Scientist: The target is an ArnR1-like winged helix-turn-helix domain-containing protein, with this sequence: MRGPESRSRWEIILDILRVTSEGEGRAKKTRIMQYAYLDWRNFQRHFGFLQEKEFISDHTDPKEGTSYYLTERGIDLMGRLNAVQKMLR

The starting minibinder is: HLEPEENRQADRNFRAMRRFLRALIREAADLTAIARAEGNREALSAAVGFGRIKRRLLAESIRKNRERKA

Computed backbone of the complex, before any changes:
Amino acid sequence: MRGPESRSRWEIILDILRVTSEGEGRAKKTRIMQYAYLDWRNFQRHFGFLQEKEFISDHTDPKEGTSYYLTERGIDLMGRLNAVQKMLR
Amino acid sequence: HLEPEENRQADRNFRAMRRFLRALIREAADLTAIARAEGNREALSAAVGFGRIKRRLLAESIRKNRERKA
């Protein structure tokens, strides 16, 4: 496994998408950052892009707080990046 | 109607997003070249699609920024 600082932007995006998808609609932002092995600044850059371009969306519950999930666009992007990553294995 | 500081922050955000998207487009181009050289059709299709999406998003970002400043 490559270290967090050696990943390309597309690899970081794929890791974020995977961790978010594995949360099954219940993922918290800090958990996503932790499991994607990112510092806050680098995480905000990539996650902010994914939110702004609607690959990731949120849901806020008064009791549970804000959780994140992949949109249909996000699932499609994850699939494309998975195919790319398989090429490099 | 945005305040001057809000406009400056929007300019910074736009430049950061533009820089990020351009980097992704370059990465997609590199992956496309590798997939083409390897003869891997599925990876090629995925890399080309990734690049097309990012180019579309870049053009959209540029257009929205021009509309904001108009």

Colleague: Every structure and binding outcome here is predicted, not measured.

Scientist: The first step is A46W. This alanine, in the binder's second helix, rests against target R80. Is the change predicted to be favourable for binding?

Colleague: No, unfavourable, so the starting design remains the incumbent. The variant has no reliable placement on the target. Tryptophan may be too bulky for the space beside R80.

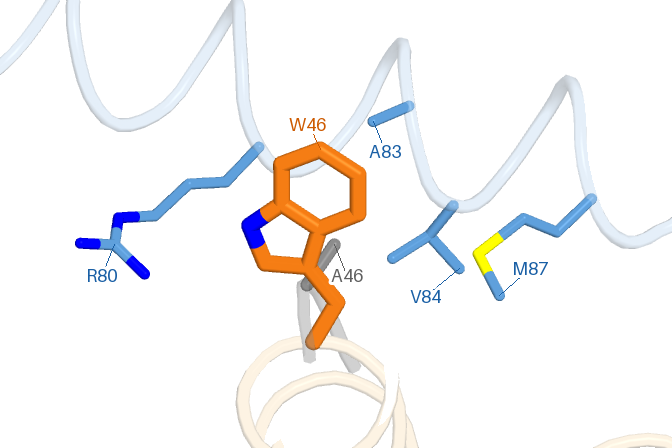
A46W is shown near target R80, A83, V84 and M87, with the old side chain gray, the new one orange and target residues blue. These views use one predicted model apiece and draw its polar contacts as dashes; some don't hold up in repeat predictions, and the text doesn't count them.

Scientist: In the binder's first helix, F20 touches target R9, I13, R45, H46 and F49, and its neighbour L21 also meets F49. Is predicted binding preserved, improved or reduced by F20T with L21Y?

Colleague: Reduced, and the binding mode becomes uncertain. Threonine probably cannot cover the surface that the ring does, though the tyrosine could share the blame.

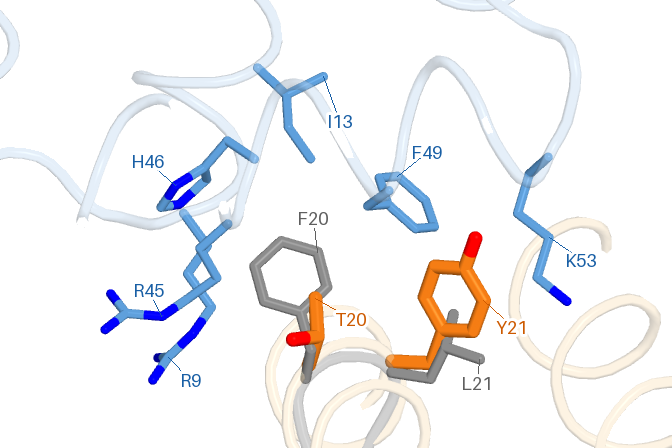
F20T and L21Y are overlaid on the incumbent's pose, near target R9, I13, R45, H46, F49 and K53.

Scientist: Binder M17, in the first helix, lies against target F49, E52 and K53. Would M17V tighten or loosen the modelled grip?

Colleague: Loosen it, leaving no dependable contacts to read. Valine is shorter and less suited to a helix, so it may fall short of that patch.

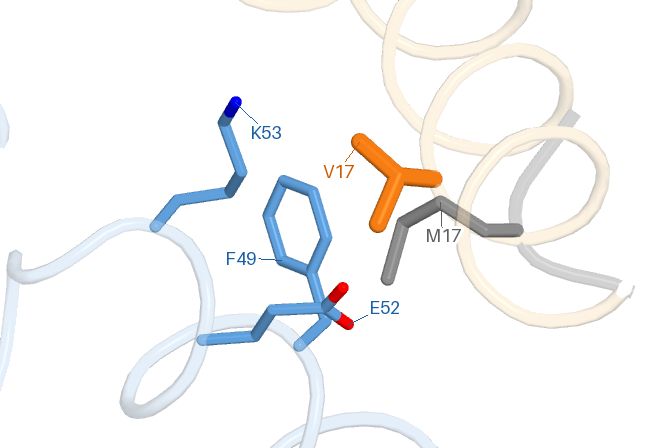
M17V is shown beside target F49, E52 and K53.

Scientist: Binder E3 sits in a loop and makes no lasting contact with the target. Is E3T expected to make binding stronger or weaker?

Colleague: Much stronger, and this variant becomes the incumbent. The threonine makes no lasting contact either, so the interface doesn't explain the gain.

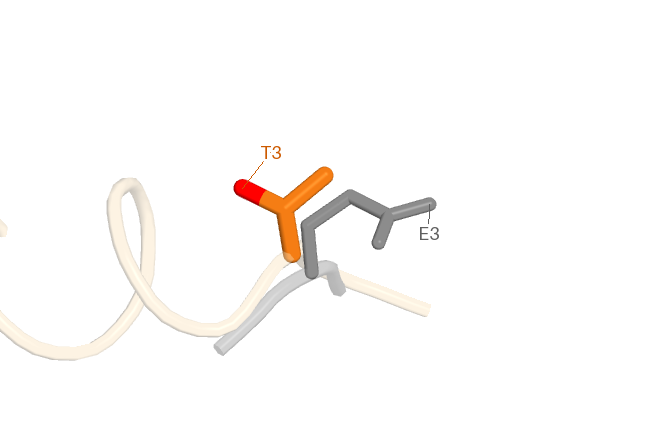
E3T is shown with no target residue close enough to draw.

Scientist: Binder E27, in the first helix, packs against target R9 and W10, hydrogen-bonds to their backbone and forms a salt bridge with R9. Does E27K reduce predicted affinity?

Colleague: Yes, sharply, and no convincing pose emerges. Lysine cannot accept hydrogen bonds as a carboxylate does, and its positive charge probably repels R9.

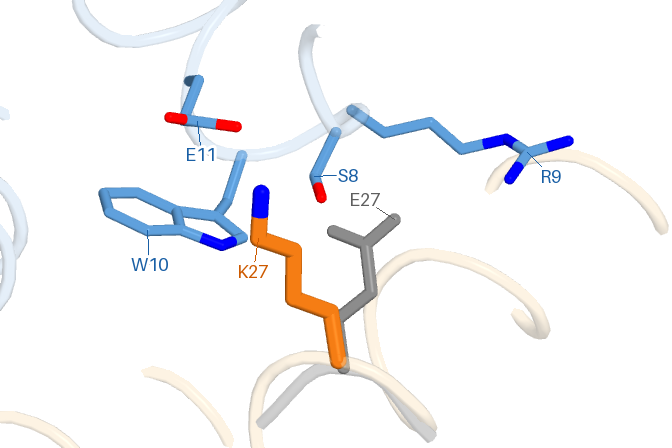
E27K is overlaid on the incumbent's pose, beside target S8, R9, W10 and E11.

Scientist: This step pairs A46W with S61W in the second helix, where the alanine touches target R80 and the serine hydrogen-bonds to target K53. Is the prediction favourable?

Colleague: No, strongly unfavourable, with the binder's position unresolved. Crowding near R80 and loss of the serine's hydrogen bond are both plausible, but their shares are unknown.

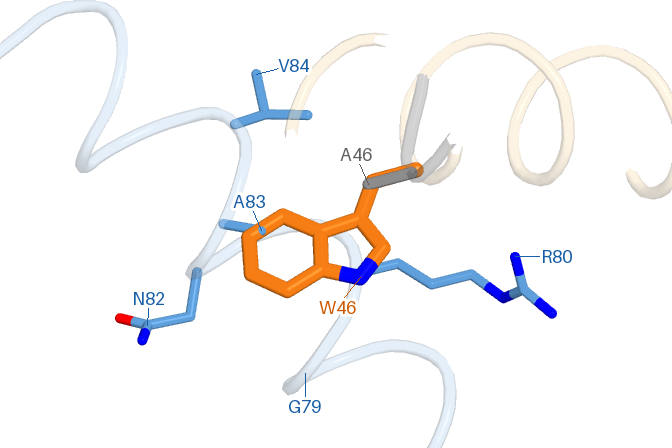
A46W from the paired variant is overlaid on the incumbent's pose, near target R80, A83 and V84.

Scientist: Binder A23, in the first helix, meets target R9, while binder A46 meets target R80. What happens to computed binding with A23D and A46D?

Colleague: It is greatly reduced, and there is no trustworthy pose. A nearby arginine doesn't guarantee a salt bridge. Either aspartate might lose its surrounding water without compensation, or weaken its helix.

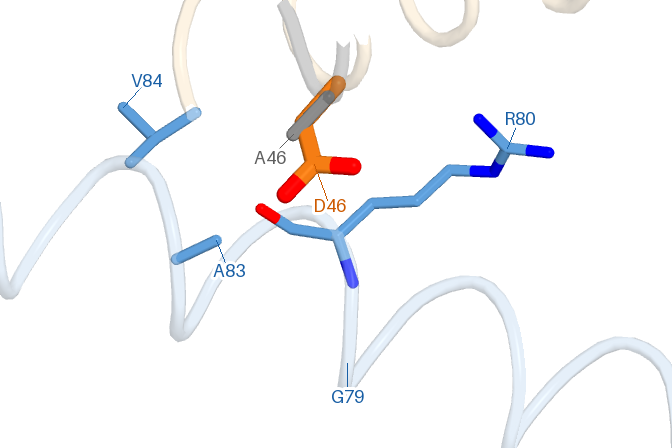
A46D is overlaid on the incumbent's pose, near target G79, R80, A83 and V84.

Scientist: F20L replaces the binder ring that lies among target R9, I13, R45, H46 and F49. Does the predicted grip tighten or loosen?

Colleague: It loosens considerably, and the new contacts are uncertain. Leucine is hydrophobic too, which suggests that the site needs the ring's size and flat shape.

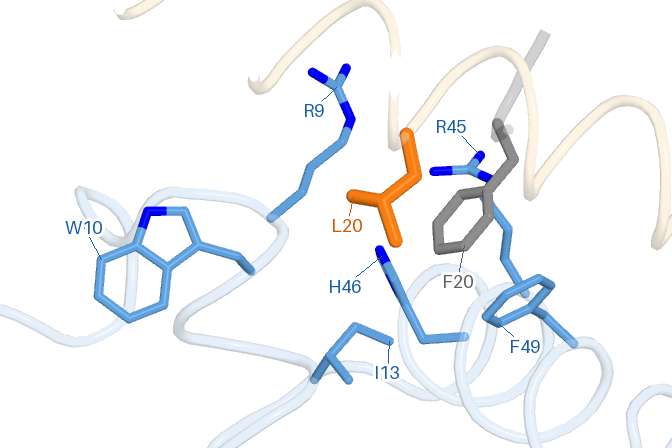
F20L is shown among target R9, W10, I13, R45, H46 and F49.

Scientist: In the second helix, binder G49 only grazes target R80, and binder F50 contacts target W10, L77 and L81. With G49W and F50M, is modelled binding stronger or weaker?

Colleague: Stronger, so both join E3T in the incumbent. Binder W49 lies against R80, perhaps helping because aromatic rings pair well with arginine. Binder M50 keeps L77 and L81 but gives up W10. Target K53 gains a backbone hydrogen bond from binder L57 and a salt bridge with binder E60, while binder I53 and K54 lose target R80 and F49, respectively. This step alone cannot divide the credit.

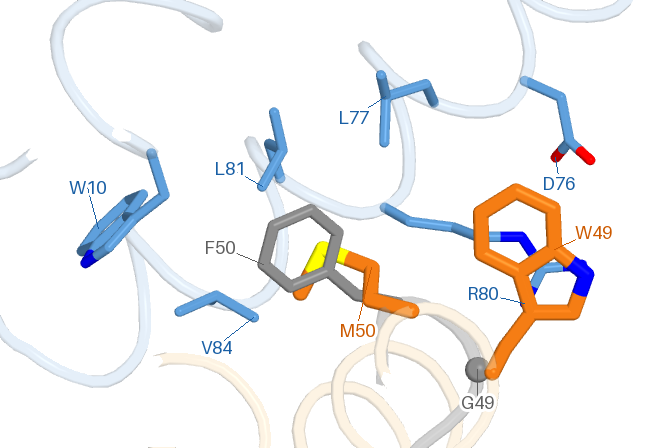
G49W and F50M are shown with target W10, D76, L77, R80, L81 and V84.

Scientist: Binder E27 bonds to target R9 and W10, and binder M50 touches target L77 and L81. Does E27D with M50F reduce expected affinity?

Colleague: Yes, greatly, and the complex has no clear arrangement. Aspartate keeps the charge but may be too short to reach the target backbone, although it isn't tested alone.

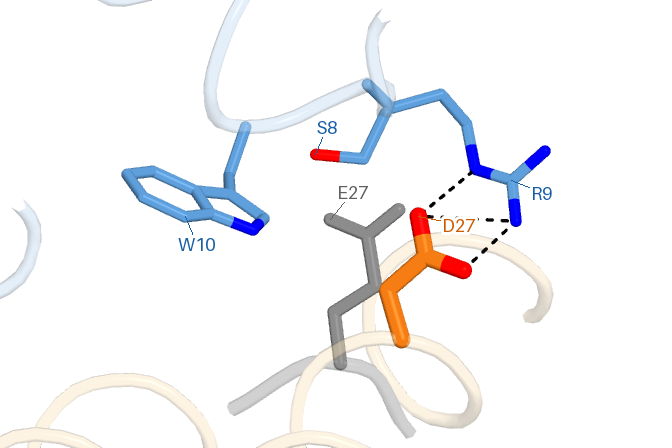
E27D is shown beside target S8, R9 and W10.

Scientist: Is M50F by itself favourable, replacing the methionine that contacts target L77 and L81?

Colleague: No, it is predicted to be unfavourable. The ring keeps those contacts and regains target W10, but binder L57 loses its hydrogen bond to target K53. With binder W49 present, flexible methionine may simply fit better. The milder loss also suggests that E27D contributes to the previous result.

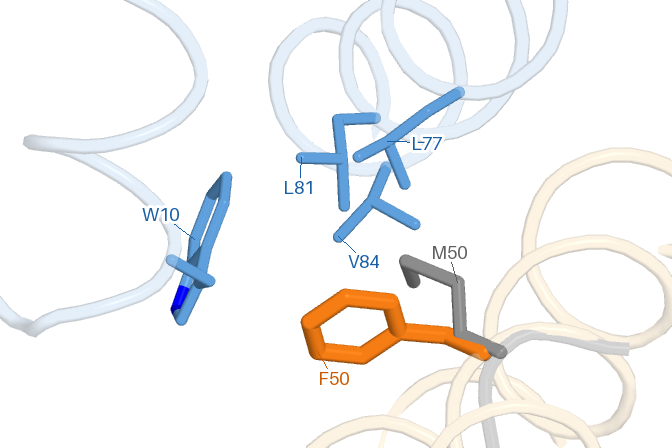
M50F is shown with target W10, L77, L81 and V84.

Scientist: Binder E42, in the second helix, leans on target A83. Does E42Q preserve, improve or reduce predicted binding?

Colleague: It reduces it. Glutamine still touches A83, so the contacts offer no explanation. The lost negative charge might matter.

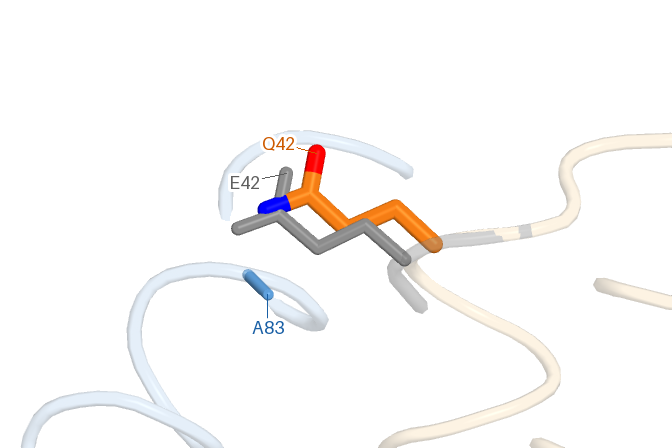
E42Q is shown next to target A83.

Scientist: Binder L31, in the first helix, nestles against target W10 and V84. Would L31V tighten or loosen the computed hold?

Colleague: Loosen it a great deal. Valine keeps V84 but misses W10, while binder A35 loses target M87 and binder M50 loses target L77. Leucine's extra reach seems to help seat both helices on this hydrophobic surface.

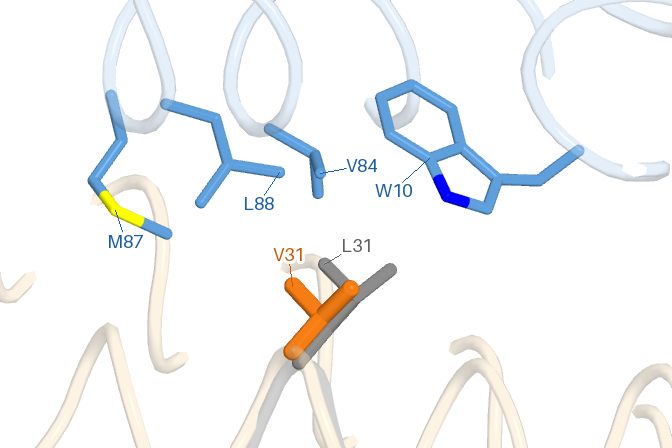
L31V is shown among target W10, V84, M87 and L88.

Scientist: F20E puts an acid in place of the ring contacting target R9, I13, R45, H46 and F49. Stronger or weaker?

Colleague: Far weaker in the prediction. The binder adopts a different pose, with its E20 forming a salt bridge to target R41. That pairing apparently cannot make up for the ring's packing.

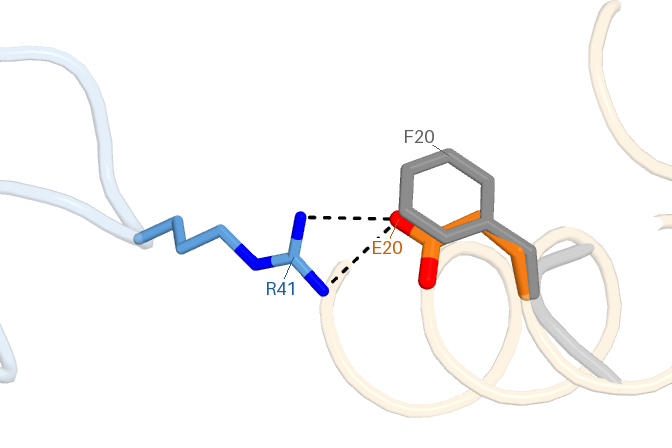
F20E is shown near target R41, with the incumbent overlaid on the variant's pose.

Scientist: F20Y adds a hydroxyl to the ring in that same site between target R9, I13, R45, H46 and F49. Does it lower modelled affinity?

Colleague: Yes, steeply, and the binder cannot be placed with confidence. The site may lack room or a hydrogen-bond partner for the hydroxyl.

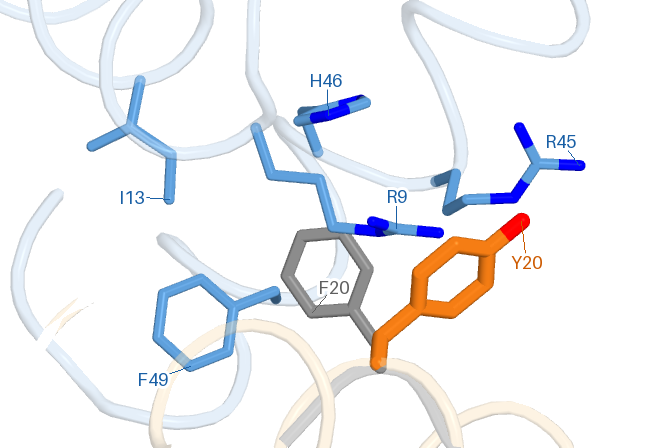
F20Y is overlaid on the incumbent's pose, among target R9, I13, R45, H46 and F49.

Scientist: Binder A46 still touches target R80, now alongside binder W49. Is A46W a favourable change in this setting?

Colleague: No, the prediction is very unfavourable and gives no settled pose. As before, the likeliest reason is lack of space.

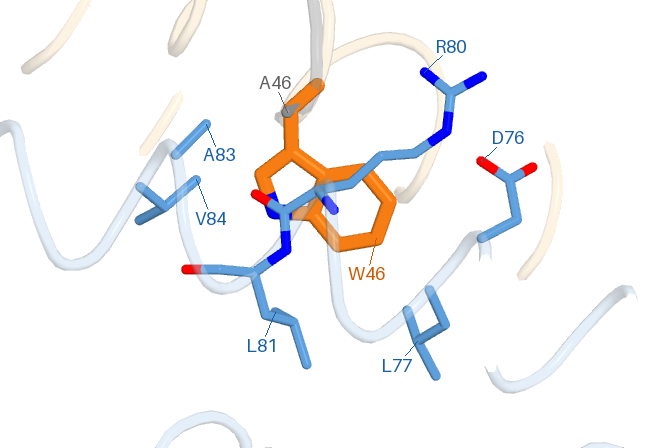
A46W is overlaid on the incumbent's pose, near target L77, R80, L81, A83 and V84.

Scientist: Binder E38, in the first helix, just brushes target M87. Is expected binding preserved, improved or reduced following E38K?

Colleague: Improved, and the incumbent takes on this change. Lysine packs against M87, probably through the nonpolar stretch of its side chain. That may outweigh the loss of target K53's hydrogen bond with binder L57 and its salt bridge with binder E60.

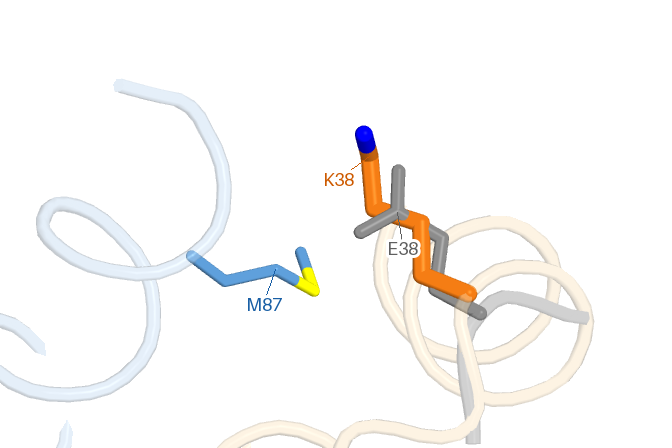
E38K is shown beside target M87.

Scientist: In the second helix, binder A46 contacts target R80, while binder K64 has no consistent partner. Would A46G with K64R tighten or loosen the predicted grip?

Colleague: Loosen it severely, leaving the pose in doubt. Glycine removes the methyl group and may destabilise the helix, but an effect of K64R can't be excluded.

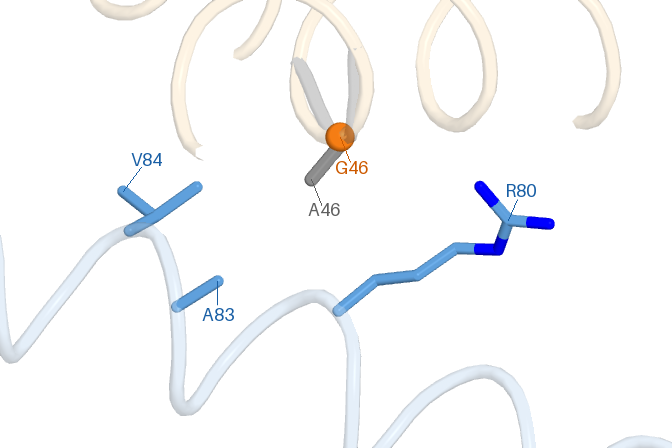
A46G is overlaid on the incumbent's pose, near target R80, A83 and V84.

Scientist: Which design ranks best overall?

Colleague: The one carrying E3T, E38K, G49W and F50M. It is predicted to bind far better than the start, with a confidently modelled interface. Its sequence is: HLTPEENRQADRNFRAMRRFLRALIREAADLTAIARAKGNREALSAAVWMGRIKRRLLAESIRKNRERKA

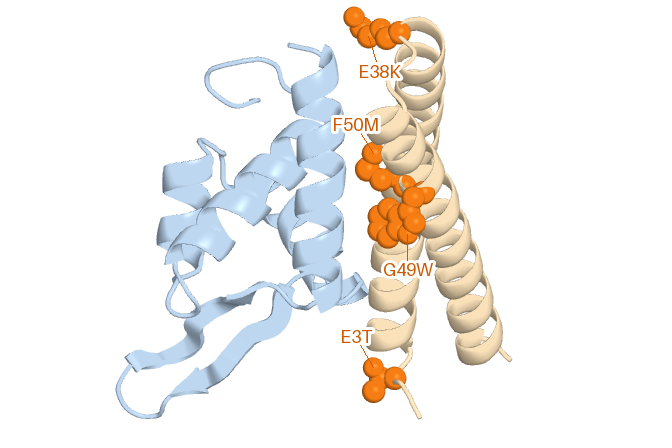
The final complex is shown with the target pale blue, the binder pale orange and the side chains changed by E3T, E38K, G49W and F50M as orange spheres.

Scientist: What does this target want from a binder?

Colleague: On the first helix, the predictions favour phenylalanine at 20 against target I13, F49 and their neighbours, glutamate at 27 for the backbone of target R9 and W10, and leucine at 31 spanning target W10 and V84. Long side chains flank these: methionine at 17 by target F49, and lysine at 38 on target M87.

On the second helix, they favour glutamate at 42, a small alanine at 46 against target R80, and methionine at 50 on target L77 and L81. Tryptophan at 49 accompanies that methionine, though its own contribution is unproven. Away from the interface, threonine at 3 is strongly preferred to glutamate for reasons that remain unclear.

The predictions argue against leucine, tyrosine or glutamate at binder position 20, charge reversal at 27, valine at 17 or 31, and bulk at 46. Aspartate and glycine at 46 also fare poorly, though each appears only alongside another change.